Q: The target is a bacterial DUF3820 family protein, or possibly one domain of it, and the binder is a nanobody.

Target sequence: MPEMEKEQLLEIANTVMPFGKYQGRRLIDLPEEYLLWFARKDQFPAGKLGELMQITLLIKTEGLTQLVQPLKRPL

Starting nanobody: DVQLVESGGGLVQPGGSLRLSCAASGFSFTKYILSWFRQAPGKEREFIGAIYRKGGDAYYADSEKGRFTISRDNSKNTLYLQMNSLRPEDTAVYYCAALVIRSRGQFELFIYWGQGTLVTVSS

Here is the predicted structure of the unmutated complex.
Amino acid sequence: MPEMEKEQLLEIANTVMPFGKYQGRRLIDLPEEYLLWFARKDQFPAGKLGELMQITLLIKTEGLTQLVQPLKRPL
Amino acid sequence: DVQLVESGGGLVQPGGSLRLSCAASGFSFTKYILSWFRQAPGKEREFIGAIYRKGGDAYYADSEKGRFTISRDNSKNTLYLQMNSLRPEDTAVYYCAALVIRSRGQFELFIYWGQGTLVTVSS
């Protein structure tokens, strides 16, 4: 089974959304409702971006966004 | 049977120090994100800091000014929170948590919480 790694949390803190209404925002800073739209439509992007967006949604729905904040680095 | 048990809370005067412990049983500490939170009466739970993997350093909420130190002893499956220069506003129930994200086609977040230990900072 995959295990959580610091790299995934670092990535959601430091990867920016590459398209759409919130292009340029860190994934962790995307609004929860925006991420829920992808989930409800089963339309998360394929590959790594979509995986990171799913992890981001999990963190936000559990109220754990503060867990990720210390990992932010200057973009 | 995953269990987290906090201890070390109590009454302390302003300016004092306490060391909290979180003993884990039923799982391997090294596979989890280990964190401390606190909740003061009438407030939302507040993140203090975390250790994100085996052998990693601790990271802290921006609001912490270096008064708290998180460490762990893997041989004892125990997480620690050293609190110094305590103030009345540090009065809260302190919780440890162990978190993991797993994937089998979908991502799932598993969180285990301890029952909490009360810290009261008062004259």

Where does the nanobody sit?

A: On a mostly helical surface, where the target's nonpolar L9, I55, L64, L67, P70 and L71 lie among charged residues such as K6, E51 and E62. Numbering is sequential along each chain, with no antibody scheme. All structures and outcomes here are computed, and none is confirmed by experiment. Each variant is built on, and compared with, the best design so far, the incumbent.

Q: What does I33->F + L109->Y do to the binder?

A: I33 in CDR1 rests on target L9 and L67, and L109 in CDR3 on target E62. The pair is predicted to be strongly deleterious, leaving no reliable binding pose. One or both rings may be too bulky to fit.

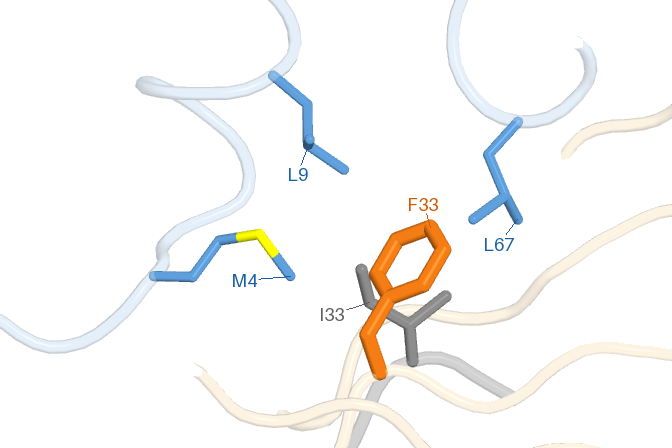
The I33->F swap, with the old side chain in gray, the new one in orange, and target M4, L9 and L67 in blue. These views use one predicted model apiece and draw its polar contacts as dashes; some don't hold up in repeat predictions, and the text doesn't count them.

Q: What about Y52->K + I111->Y?

A: Y52 in CDR2 touches target K6, L9, L67 and L71 and hydrogen-bonds to the L67 backbone, while I111 in CDR3 meets target L64. This variant is also predicted to be strongly deleterious. Its placement is uncertain. Lysine may be unwelcome among leucines and another lysine, or the new tyrosine may crowd its neighbors.

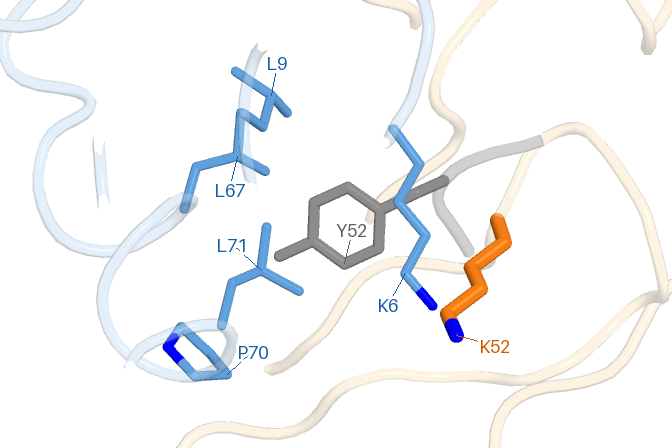
Y52->K overlaid on the earlier design's pose, with target K6, L9, L67, P70 and L71.

Q: And F107->D?

A: F107 in CDR3 lies against target E51, Q54 and I55. The swap is predicted to be severely deleterious, and no trustworthy complex emerges. Aspartate probably covers I55 poorly while bringing a negative charge near E51.

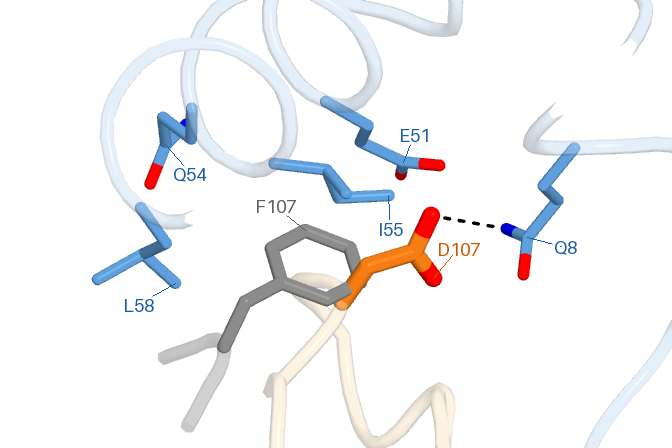
F107->D beside target E51, Q54 and I55.

Q: How does R102->W + F107->Y fare?

A: R102 in CDR3 has no lasting contact, and F107 again starts on target E51, Q54 and I55. The result is predicted to be neutral, so the starting design remains the incumbent. W102 finds no stable partner, while Y107 packs against E51 and I55 and hydrogen-bonds to E51. The retained ring seems to do much the same job.

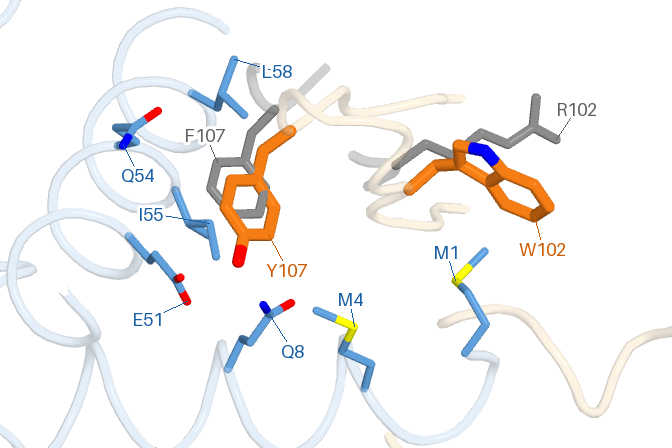
R102->W + F107->Y, with target residues including M4, E51 and I55.

Q: What happens with F107->P?

A: Replacing that same ring on target E51, Q54 and I55 is predicted to be beneficial, and this variant becomes the incumbent. P107 sits on Q54 and I55. Binder I101 now reaches target L9 and I55, and binder S103 hydrogen-bonds to target Q8, though binder Y59 leaves target L71. Proline restricts the backbone and may shape CDR3 so that more of the loop engages.

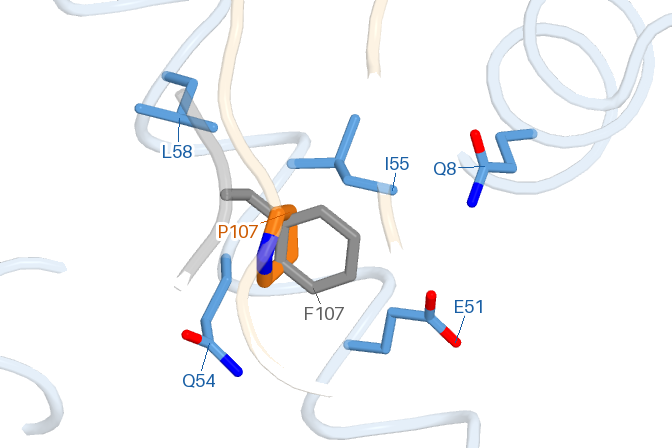
F107->P near target Q8, Q54 and I55.

Q: What about Y59->F + L109->R?

A: Y59 in CDR2 only grazes target P70, whereas L109 lies on target L58, I59 and E62. The combination is predicted to be strongly deleterious, with no dependable pose. Arginine might pair with E62, but burying its charge against L58 and I59 could cost more. The lost tyrosine hydroxyl may also matter.

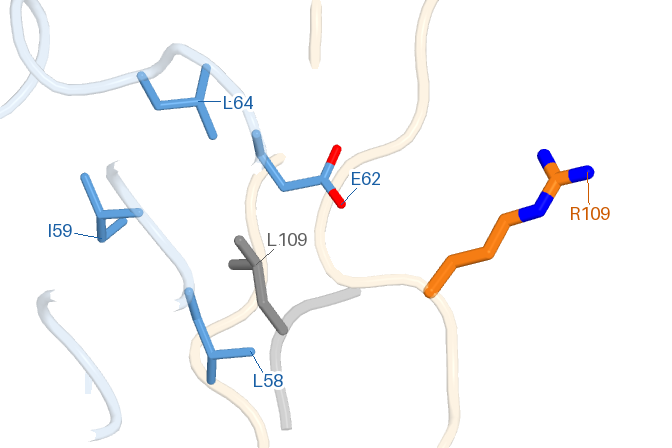
L109->R overlaid on the earlier design's pose, with target L58, I59, E62 and L64.

Q: And P107->Q + L109->E?

A: P107 covers target Q54 and I55, and L109 covers target L58, I59 and E62. Together the swaps are predicted to be highly deleterious, and the nanobody cannot be placed with confidence. The loop may lose its shape without proline, and glutamate may repel E62.

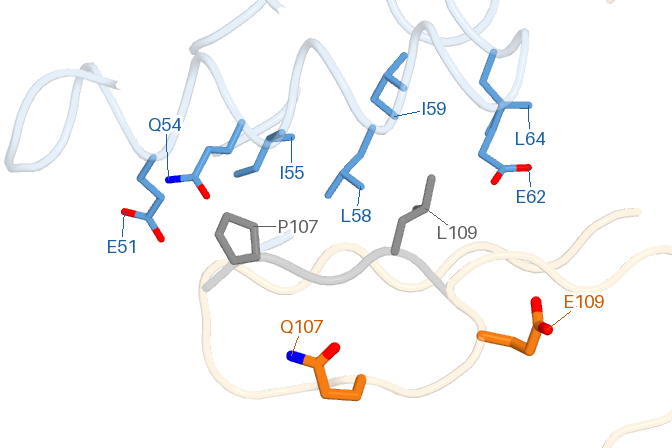
P107->Q + L109->E overlaid on the earlier design's pose, with target Q54, I55, L58, I59 and E62.

Q: What comes of I101->N + P107->N?

A: Both CDR3 residues touch target I55, with I101 also on target L9 and P107 on target Q54. The effect is predicted to be strongly deleterious. No clear pose remains, plausibly because polar amides are poor partners for this greasy patch.

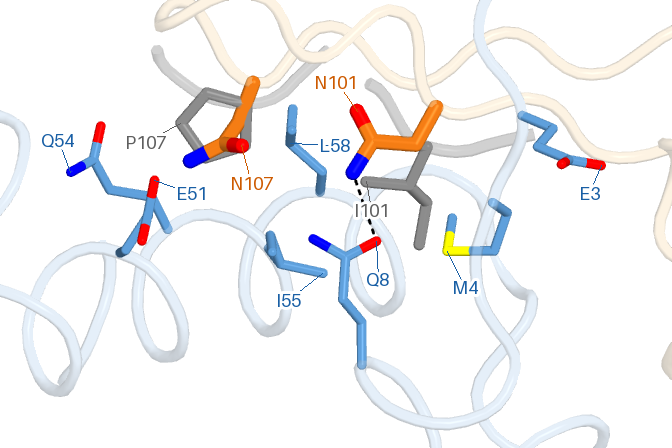
I101->N + P107->N, with target Q8, E51, Q54 and I55.

Q: How about Q106->R + I111->L?

A: Q106 in CDR3 has no persistent partner, and I111 contacts target E62 and L64. This variant is predicted to be beneficial, so both swaps carry forward. R106 brushes target Q54, L111 keeps the same partners, and binder R53 loses target K6. Leucine may fit better, or arginine may complement the acidic surroundings, but the contacts do not settle which swap helps.

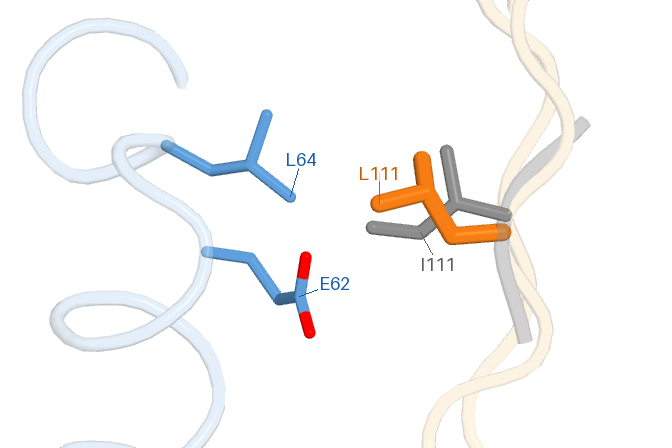
I111->L against target E62 and L64.

Q: What does Y52->K + I101->T do?

A: Y52 meets target K6, L67 and L71 and bonds to the L67 backbone, while I101 lies on target L9 and I55. The pair is predicted to be strongly deleterious, leaving the pose unresolved. Both swaps put more polar groups against nonpolar surface, and either could be responsible.

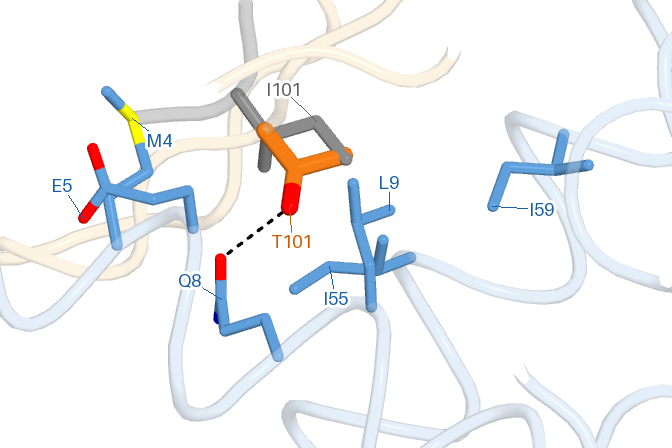
I101->T with target E5, Q8, L9 and I55.

Q: And Y52->F alone?

A: This keeps the ring that touches target K6, L67 and L71 but removes the hydroxyl bonded to the L67 backbone. It is predicted to be beneficial and joins the incumbent. F52 packs against target K6, L9 and L71. Binder Y59 now bonds to the L67 backbone and touches L71, and framework R45 gains a backbone hydrogen bond with target Q66. Binder I33 and L109 lose target L67 and E62, respectively. Removing the hydroxyl may let Y59 take over the bond in a more favorable arrangement.

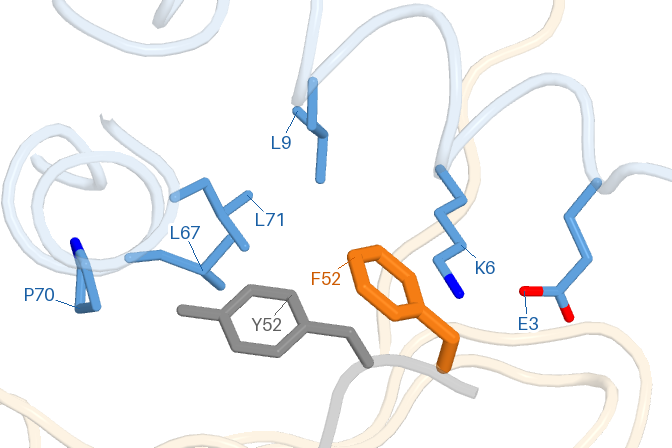
Y52->F among target K6, L9, L67 and L71.

Q: What about G55->D?

A: G55 in CDR2 makes no consistent contact. The swap is predicted to be neutral and is not kept. D55 does form a salt bridge with target K6, but the cost of shedding water or losing glycine's flexibility may cancel the gain.

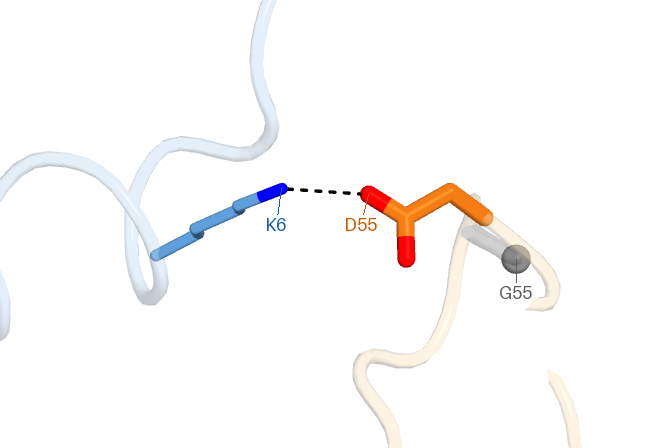
G55->D beside target K6.

Q: How does I101->N fare by itself?

A: In the incumbent, I101 rests on target E5 and I55. Asparagine is predicted to be strongly deleterious. It hydrogen-bonds to target Q8 but gives up that packing. Binder S103 loses its bonds to target Q8 and E51, and binder F52 leaves target L71. The new polar bond apparently cannot replace nonpolar cover over I55.

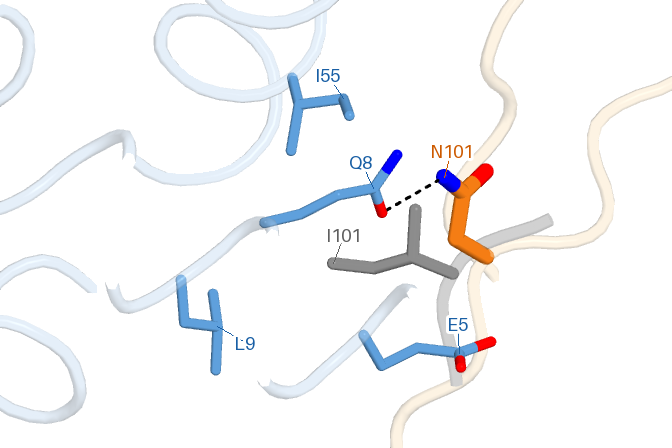
I101->N with target E5, Q8, L9 and I55.

Q: And I101->Y?

A: Exchanging the same isoleucine on target E5 and I55 for tyrosine is predicted to be deleterious, though less so. Y101 touches target M4 and I55, but binder S103 again loses both bonds, and framework F37 loses target L64. The ring preserves some packing, yet its bulk probably displaces the loop.

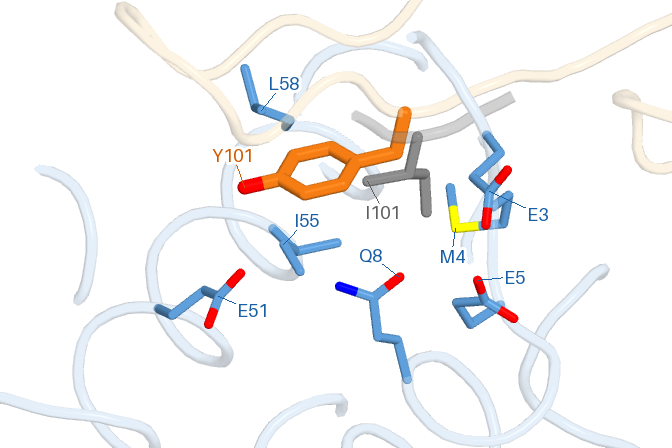
I101->Y near target M4, E5, Q8 and I55.

Q: What happens with K31->D + V100->R?

A: K31 in CDR1 has no regular contact, and V100 in CDR3 touches target E5. The variant is predicted to be beneficial and becomes the incumbent. Neither new residue holds a steady contact, while target L9 gains binder I101 and loses binder F52. The contacts do not explain the gain well, and it may be indirect.

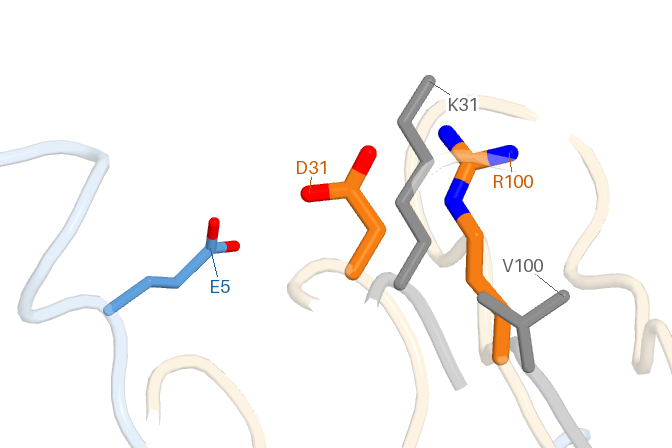
K31->D + V100->R, with target E5.

Q: What about I101->L + R106->S?

A: I101 now sits on target Q8, L9 and I55, and R106 skims target Q54. The change is predicted to be neutral, so the incumbent stands. L101 touches target E5, L9 and I55, and S106 has no stable partner. Binder L99 gains target L67, while binder I33 loses target L9. Leucine likely preserves the size and nonpolar character that suit position 101.

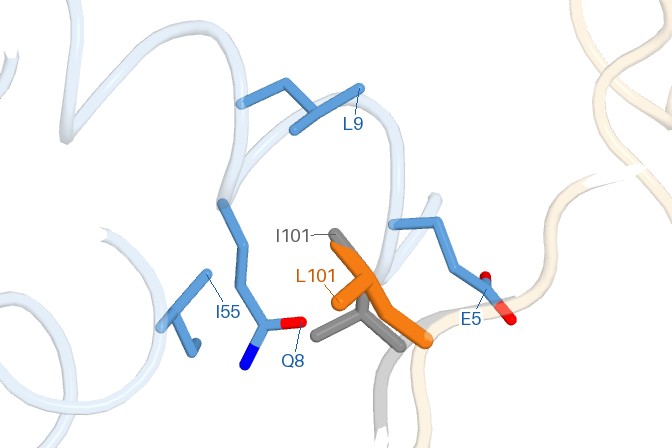
I101->L with target E5, Q8, L9 and I55.

Q: And F52->E + I101->M?

A: F52 lies against target E7, L10 and L71, and I101 against target Q8, L9 and I55. This pair is predicted to be deleterious. E52 turns to target K6, forming a salt bridge. M101 touches target E5 and L9 and makes a backbone hydrogen bond with E5, while binder I33 loses L9. Lost packing on L10, L71 and I55 probably outweighs the polar gains, though the swaps cannot be judged separately.

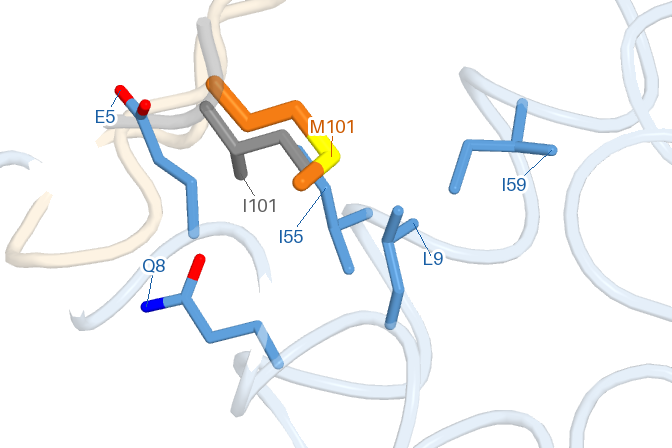
I101->M with target E5, Q8, L9, I55 and I59.

Q: Which design comes out best overall?

A: The one carrying K31->D + Y52->F + V100->R + Q106->R + F107->P + I111->L. It is predicted to be far better than the start, with a confidently modelled interface.

Final nanobody: DVQLVESGGGLVQPGGSLRLSCAASGFSFTDYILSWFRQAPGKEREFIGAIFRKGGDAYYADSEKGRFTISRDNSKNTLYLQMNSLRPEDTAVYYCAALRIRSRGRPELFLYWGQGTLVTVSS

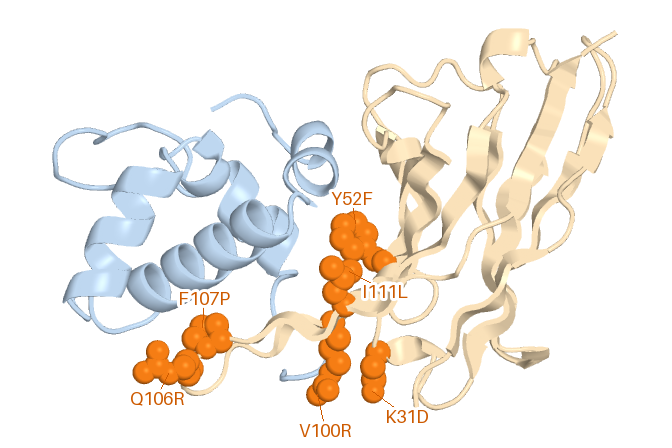
The whole final complex, with the target in pale blue, the binder in pale orange, and side chains that differ from the start as orange spheres.

Q: What does this target want from a binder?

A: The predictions favor well-fitting nonpolar side chains along its helices. In CDR3, that means isoleucine, or perhaps leucine, at 101 over target L9 and I55, and proline at 107 over target Q54 and I55. Leucine at 109 covers target L58 and I59, and leucine at 111 meets target E62 and L64, although neither position is varied alone.

In CDR2, they favor phenylalanine at 52 against target L10 and L71, with binder Y59 bonding to the target's L67 backbone. Binder I33 covers target L9, and binder S103 bonds to target Q8. The framework contributes too: F47 lies on target Q66, L67 and P70, W113 meets target L64, and R45 and F47 make backbone hydrogen bonds with Q66.

The predictions disfavor asparagine or a bulky tyrosine at binder position 101 and aspartate at 107. Charges at 52 or 109 and aromatic rings at 33, 109 or 111 also look risky, on the evidence of paired swaps only. Above all, they argue against giving up nonpolar packing to gain a hydrogen bond or salt bridge.